# Nanobody mutations against protein kinase C-binding protein 1

The target was protein kinase C-binding protein 1 from Testudinoidea, possibly a single domain of it. Its binding site consisted mostly of loops, with a few helical residues.

Target sequence: MIGGLIVDIHGQMHPEQWVELGFTLSKASLNSGKFSASGSSICYLAIQVHSVSFETLLRGSRSLGKFIDEQDNNWYLCVPSPTNPKPKTGSYYNGGFIMKTFGSRYTGIVAAIHIELPQWVRDIKEYPKFCKALARAIINF

Starting nanobody (VHH) sequence: QVQLQESGGGLVQAGGSLRLSCAASGSISNADIVGWYRQAPGKQREFVAISQNGRTKYAGSVKGRFTISRDNAKNTVYLQMNSLEPEDTAVYYCNVTIDRRGYWGQGTQVTVSA

Structure prediction before any mutation:
């Protein structure tokens, strides 16, 4: 079985200057809590770790956002994450257009996550630190 | 809604100093992130400084010359700019994120002459 995780990293200029983790779930669905694993780009990961609820995997104690925030004493503010579970009125890219393209190319056995980085994380001295934090977070995810 | 108003910009000769202020219309004591960005004509807005969780971060081009600070009692964020260079010429924008919502100020022009 070929399993895996594709992470697609882009930059954003939103006023919130937070790290946005996109799973193809809309801002509205994150805000309302009305979503399902089958509607997300990490559906196949959720199937593999079925002892953990999708909510927990998405933005709870087993989420990528949790593990990123932990890498440097909550230095990065991720949405969704346990401390920041929904965008509310803030700006948020869910990765829908890009992740739909990747999904069709990989035929459903690969999880995919879209990441939008604020400007300060893309700084030449900060970006390598974020990349190391992300790599460590993915291992724990 | 929080409104942010920058002040303290102007024309200064290279090697000079300026202090920018960003007055917020509401409390910033619970702000998640406060920061300064700048935009030169024809360029993208770029990171200058942030403060989050008692820690500060500076762009490499300004490290050692610029200092971000804030005064929660006055709801004001500051940027002390020393040893200014012509390359620092830009509109400077204050940024604050409060209660999961981000705000930009209107900007203040800083012009550094040779």
């Amino acid at each position: 079985m070929i399993g895996g995780l594709i992470v697609d990293i882009h930059g954003q200029m939103h006023p919130e200057q937070w790290v946005e983790l996109g799973f193809t779930l809309s801002k509205a669905s994150l805000n309302s809590g009305k979503f399902s694993a089958s509607g997300s780009s990490i559906c196949y990961l959720a199937i593999q770790v079925h002892s953990v609820s999708f909510e927990t995997l998405l933005r709870g104690s087993r989420s990528l956002g949790k593990f990123i925030d932990e890498q440097d004493n909550n230095w990065y503010l991720c949405v969704p994450s346990p401390t920041n579970p929904k965008p509310k009125t803030g700006s948020y890219y869910n990765g829908g257009f890009i992740m739909k393209t990747f999904g069709s190319r990989y035929t459903g056995i690969v999880a995919a996550i879209h990441i939008e980085l604020p400007q300060w994380v893309r700084d030449i001295k900060e970006y390598p630190k974020f990349c190391k934090a992300l790599a460590r977070a993915i291992i724990n995810f | 809604q929080v409104q942010l108003q920058e002040s303290g910009g102007g024309l200064v000769q290279a090697g000079g100093s300026l202090r920018l202020s960003c007055a917020a219309s509401g409390s910033i004591s619970n702000a998640d992130i406060v920061g300064w960005y700048r935009q030169a004509p024809g360029k993208q807005r770029e990171f200058v400084a942030i403060s989050q969780n008692g820690r500060t971060k500076y762009a490499g081009s300004v490290k050692g010359r610029f200092t971000i600070s804030r005064d929660n009692a006055k709801n004001t964020v500051y940027l002390q700019m020393n040893s200014l260079e012509p390359e620092d010429t830009a509109v400077y924008y204050c940024n604050v994120t409060i209660d999961r919502r981000g705000y930009w100020g209107q900007g203040t022009q800083v012009t550094v002459s040779a």

Numbering is sequential along each chain, not by an antibody scheme. The site included target loop residues from Met13 to Trp18, Asp72 to Leu77 and Asn84 to Gly90, plus Asp123 and the helical Gln119, Trp120, Glu126 and Lys129.

Each step mutated the reference, meaning the best nanobody so far, and was compared with it. All structures and binding effects were computed and would need experiments to confirm them.

## R55Y/D99E

Computed binding went down sharply with R55Y/D99E. In CDR2, Arg55 had formed a salt bridge and a hydrogen bond with target Asp72 and rested against Trp75, while Asp99 in CDR3 had paired with target Lys88. The variant had no reliable pose, and neither mutation could be singled out.

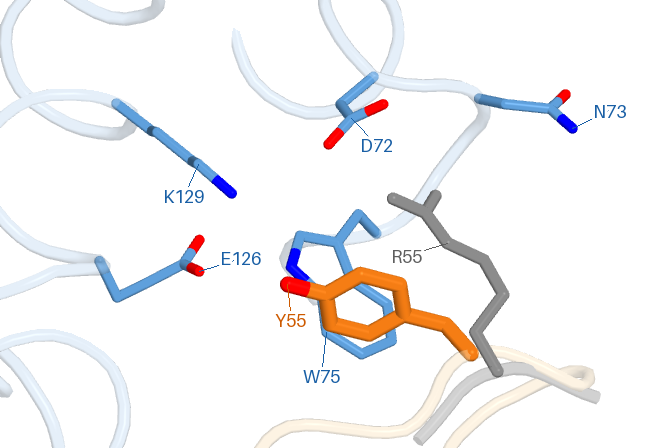
R55Y near target Asp72 and Trp75, with the old side chain gray, the new one orange and target residues blue. Only one of the repeated predictions is pictured each time, with dashes for its possible hydrogen bonds; a bond that most other predictions lack is treated as absent in the text.

## N95K

N95K was predicted to impair binding severely. Asn95 in CDR3 had hydrogen-bonded to the backbone of target Pro15. No dependable complex emerged, perhaps because a long, charged lysine could not replace a neutral amide so close to this loop.

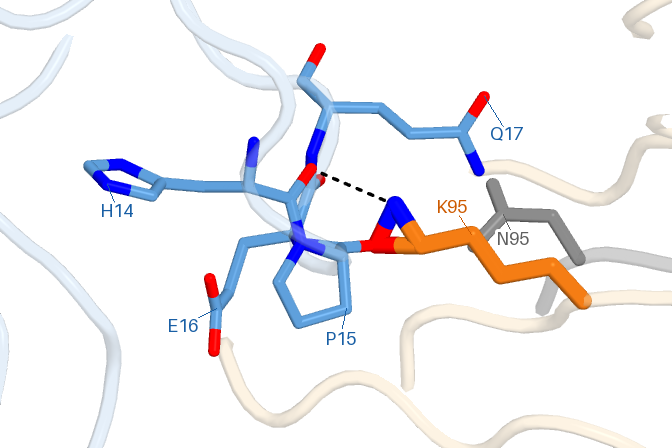
N95K beside target Pro15, Glu16 and Gln17.

## Q52F

Predicted affinity held about level with Q52F, which was not kept. This CDR2 position traded a hydrogen bond to the backbone of target Trp75 for ring contacts with Trp75, Tyr76 and Leu77. The backbone of binder Arg45 also gained a bond to target Gln119. The gains apparently just offset the loss.

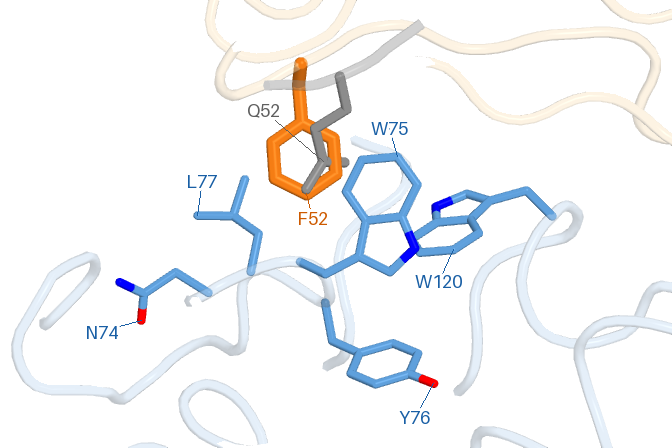
Q52F among target Trp75, Tyr76 and Leu77.

## R55H/T97D

With R55H/T97D, predicted affinity fell steeply. Thr97 in CDR3 had lain against target Glu16 and hydrogen-bonded to its backbone. The variant could not be placed with confidence. Aspartate may have repelled Glu16, and histidine may have forfeited Arg55's salt bridge to target Asp72.

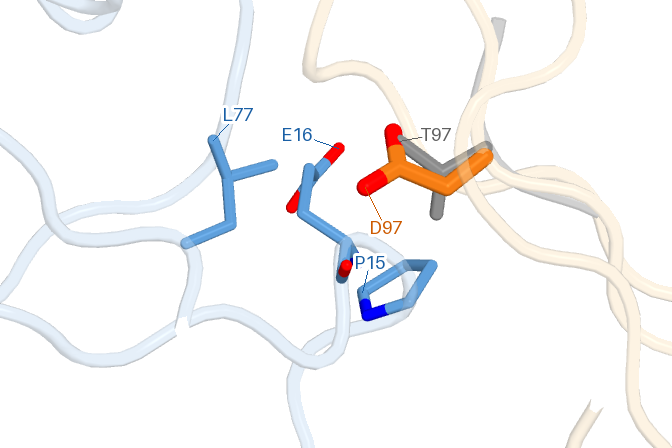
T97D near target Pro15, Glu16 and Leu77.

## R100F/G102R

The CDR3 pair R100F/G102R sent computed binding far down. Arg100 had contacted target Trp18 and hydrogen-bonded to Asn84 and the Thr83 backbone, while the Gly102 backbone had bonded to target Glu16. No trustworthy pose remained. Phenylalanine cannot make arginine's side-chain hydrogen bonds, and a large residue at 102 may have crowded the loop.

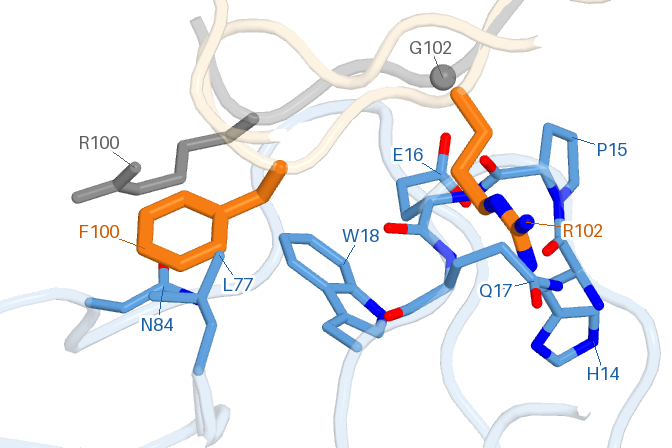
R100F/G102R with target Glu16, Trp18 and Asn84.

## I50T

Predicted affinity fell a long way with I50T. Ile50 in CDR2 had nestled against target Trp75 and Trp120, and the variant lacked a convincing pose. Threonine's hydroxyl was probably a poor match for this aromatic patch.

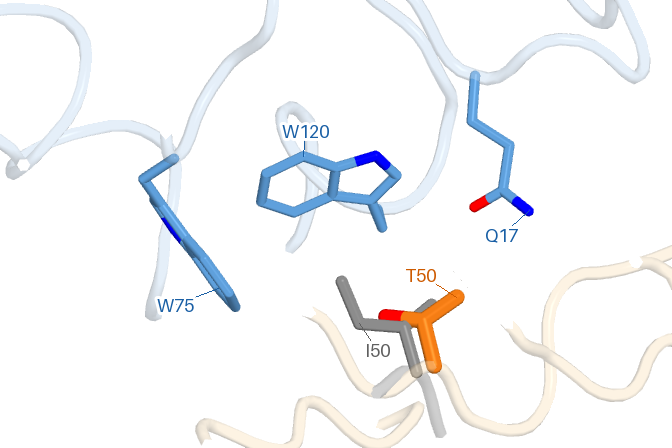
I50T beside target Trp75 and Trp120.

## R55K/G102F

R55K/G102F was predicted to impair binding greatly and gave no reliable complex. Lysine retained the charge with which Arg55 had met target Asp72, so suspicion fell on the bulky ring replacing Gly102 beside target Glu16. Neither mutation was tested alone, however.

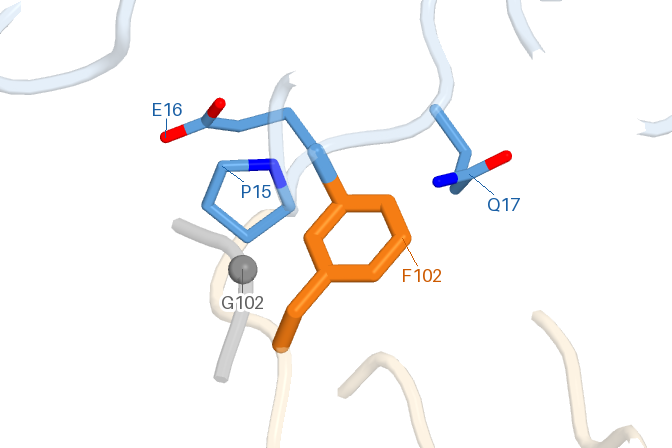
G102F next to target Pro15, Glu16 and Gln17.

## R100N

Computed binding went up with R100N, which replaced the starting design as the reference. Asn100 lost the bond to target Thr83 but kept the Trp18 contact and a hydrogen bond to Asn84. It added contact with target Lys88, a hydrogen bond to the Lys86 backbone and a backbone-to-backbone bond with Gly90. The shorter amide seemingly let CDR3 settle closer to this loop. Elsewhere, binder Arg45 exchanged contact with target Met13 for a bond to Gln119.

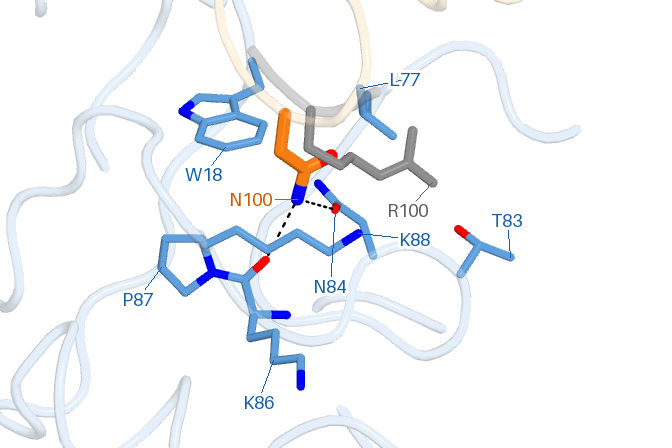
R100N among target Trp18, Asn84, Lys86 and Lys88.

## N100Y/Y103F

Predicted affinity fell with N100Y/Y103F. Tyr100 still lay against target Trp18 and Lys88 and kept the Gly90 bond, but lost the hydrogen bonds to Asn84 and Lys86. Binder position 103, also in CDR3, only grazed target Pro15 before and after, making those lost bonds the likelier cause.

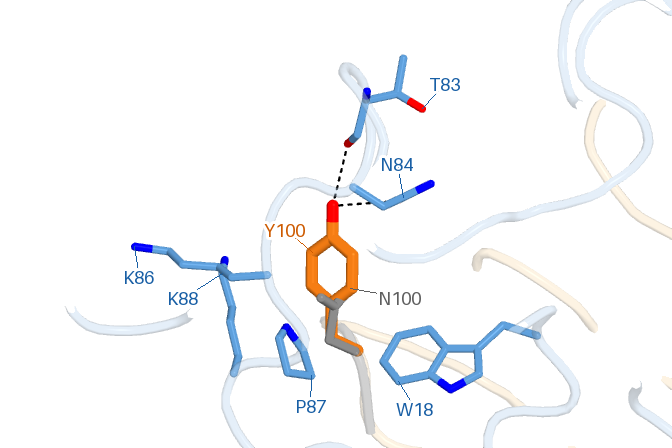
N100Y with target Trp18, Asn84, Lys86 and Lys88.

## N53V/G102A

After N53V/G102A, computed binding went down steeply. Asn53 in CDR2 had hydrogen-bonded to the backbone of target Asn74, which a valine side chain cannot do. Even alanine may have disturbed the backbone bond from position 102 to target Glu16, but without a credible pose the cause stayed open.

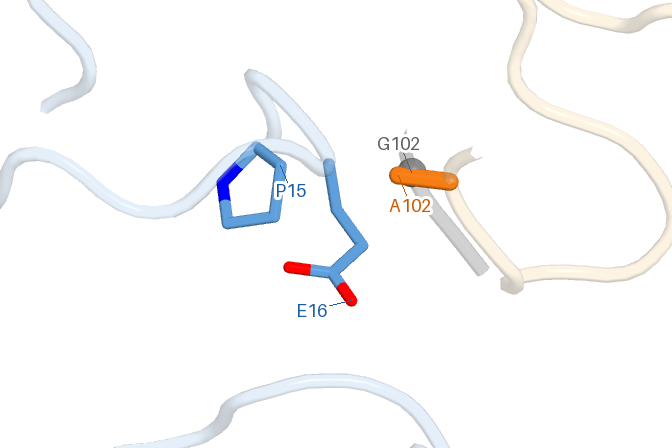
G102A beside target Pro15 and Glu16.

## R55L/T56S

R55L/T56S was predicted to improve binding, and both CDR2 mutations joined R100N in the reference. Leu55 gave up arginine's bonds to target Asp72 and lay against Asn73 and Trp75. Binder Lys57 took over the Asp72 salt bridge and gained contact with target Trp120, although binder Gln52 and Asn53 lost their hydrogen bonds. Position 56 only brushed Trp75 either way. Nonpolar cover for Trp75, with the acid still paired, plausibly explained the gain, though neither mutation was isolated.

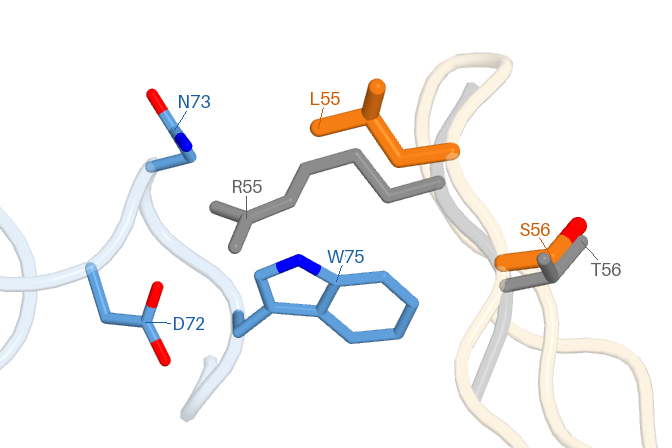
R55L/T56S near target Asp72, Asn73 and Trp75.

## I33T/S56T

I33T/S56T left computed binding essentially unchanged and was not adopted. Ile33 in CDR1 had contacted target Gln17 and Leu77, whereas Thr33 scarcely reached Leu77. Binder position 56 stayed at the fringe of target Trp75. Neither position appeared to contribute much.

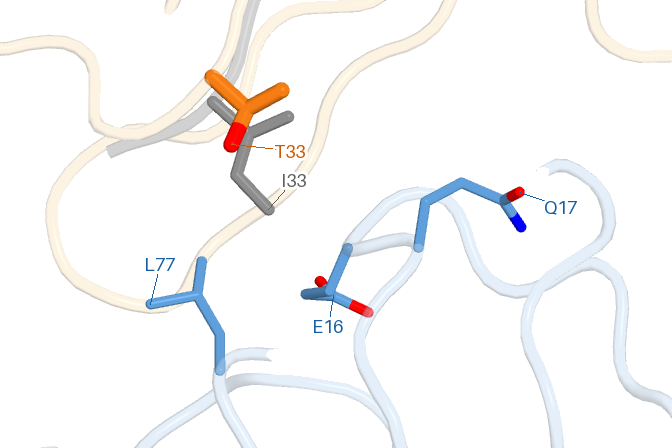
I33T with target Glu16, Gln17 and Leu77.

## I50R/Y103G

Predicted affinity hardly moved with I50R/Y103G, so the reference stood. Arg50 lost contact with target Trp75 but kept Trp120, perhaps because its long hydrocarbon stem supplied nonpolar surface that threonine lacked. Gly103, like the tyrosine, barely met target Pro15. Framework contacts also shifted around target Met13 and Gln119.

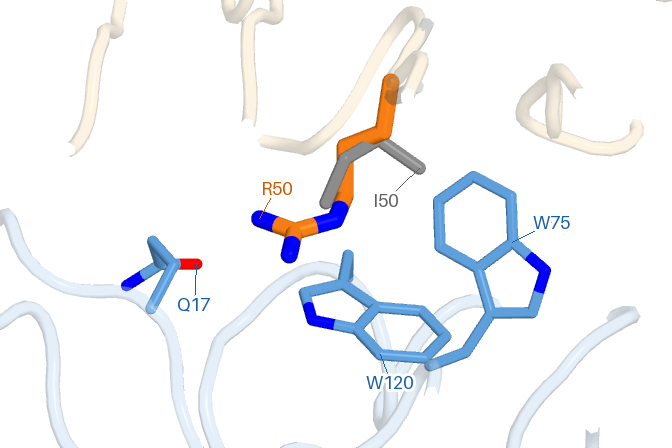
I50R near target Gln17, Trp75 and Trp120.

## I50V

With I50V, computed binding stayed about the same, and Ile50 was retained. Valine contacted both target Trp75 and Trp120, and binder Ile33 now reached Trp120 too. Since valine and threonine are similar in shape, the earlier I50T result probably reflected polarity more than size.

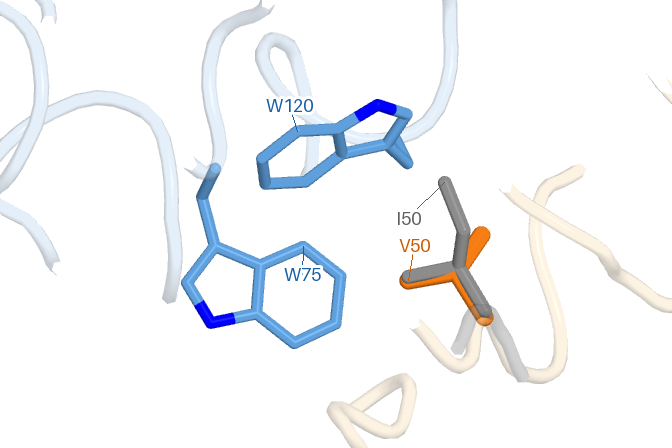
I50V beside target Trp75 and Trp120.

## D99W/G102I

Predicted affinity fell sharply with D99W/G102I. Tryptophan removed the charge that had paired with target Lys88, and isoleucine put a branched side chain where glycine had bonded to target Glu16. Either could explain the absence of a dependable pose.

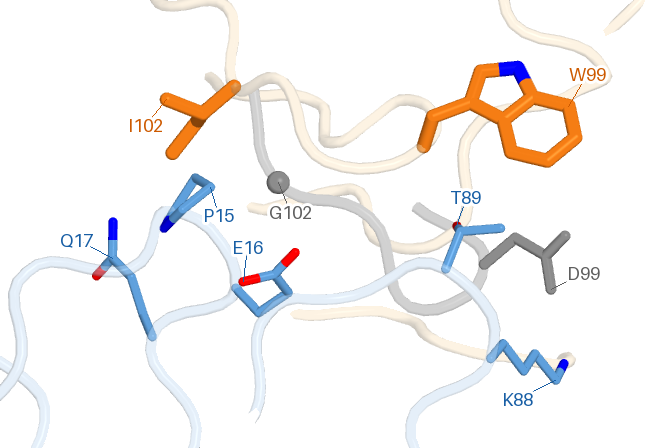
D99W/G102I with target Glu16, Lys88 and Thr89.

## S56A/R101E

S56A/R101E was predicted to impair binding. Arg101 in CDR3 had only skimmed target Glu16 and Thr89. Glu101 gained a hydrogen bond to Thr89 but brought negative charge close to Glu16, a repulsion that may have outweighed it. Ala56 remained marginal to target Trp75, though its effect and that of shifted framework contacts could not be excluded.

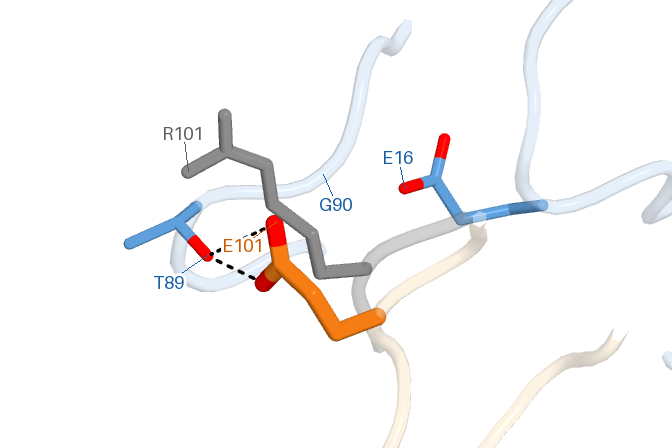
R101E near target Glu16, Thr89 and Gly90.

## I50T on the updated reference

I50T, now alongside R55L/T56S/R100N, again drove computed binding far down. Ile50 had still contacted target Trp75 and Trp120, and the variant again had no reliable pose. The repeat supported the inference that a small polar side chain did not suit this patch.

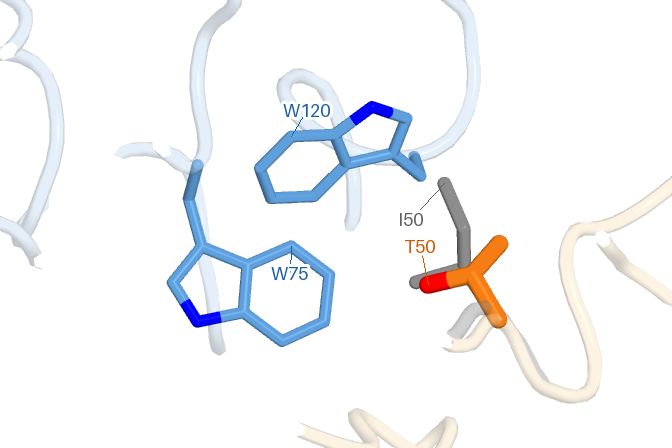
I50T with target Trp75 and Trp120.

## N95Q/T97N

Predicted affinity rose with N95Q/T97N, and the variant became the reference. Gln95 kept the hydrogen bond to the backbone of target Pro15 and added contact with Gln17, while Asn97 preserved both interactions with target Glu16. Binder Trp104 also reached Gln17 and binder Gln52 bonded to the target Asn73 backbone, while binder Arg45 lost its bond to target Gln119. Neutral amides seemed to suit this loop better than the charged residues tried earlier, but the credit could not be divided.

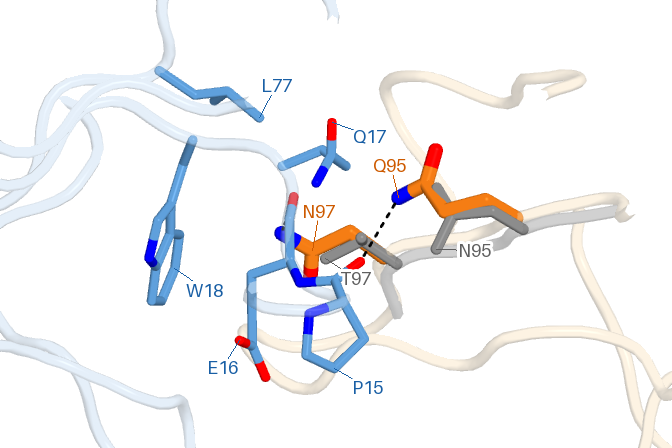
N95Q/T97N along target Pro15, Glu16 and Gln17.

## R55L/T56S/N95Q/T97N/R100N combined

The best design overall carried these five mutations. Its predicted affinity was far above that of the start, and its interface was modelled with confidence.

Final sequence: QVQLQESGGGLVQAGGSLRLSCAASGSISNADIVGWYRQAPGKQREFVAISQNGLSKYAGSVKGRFTISRDNAKNTVYLQMNSLEPEDTAVYYCQVNIDNRGYWGQGTQVTVSA

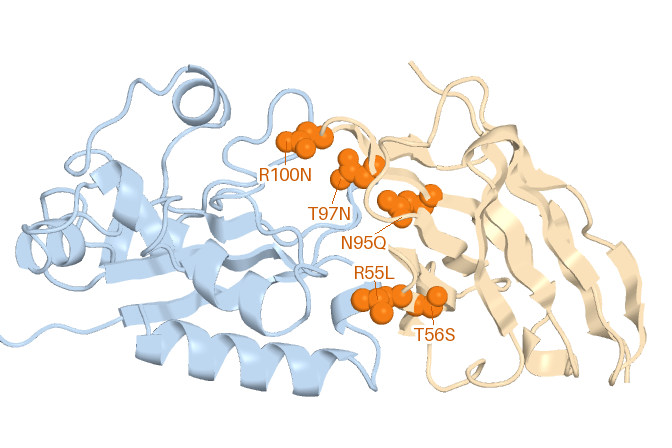
The final complex, with the target pale blue, the binder pale orange and side chains that differ from the start as orange spheres.

## What the predictions favored

Against target Trp75 and Trp120, the predictions favored nonpolar surface from CDR2: isoleucine or valine at 50 and leucine at 55, with Lys57 pairing with target Asp72 and Glu126. Arginine at 50 was tolerated alongside Y103G. The unmutated framework residues Tyr37, Phe47 and Trp104 added contacts around target Gln17, Trp120 and Pro15, respectively.

In CDR3, they favored neutral amides that hydrogen-bonded to the target's loop backbones: Gln95 to Pro15, Asn97 to Glu16 and Asn100 to Lys86. Binder Asp99 and Gly102 were best left in place, since every variant changing either fared far worse, although each carried a second mutation. Binder positions 33, 52, 56 and 103 appeared more forgiving.

The predictions argued most directly against threonine at 50 and lysine at 95. Paired mutations also suggested avoiding aromatic rings at 100 and acidic side chains at 97 or 101, next to target Glu16.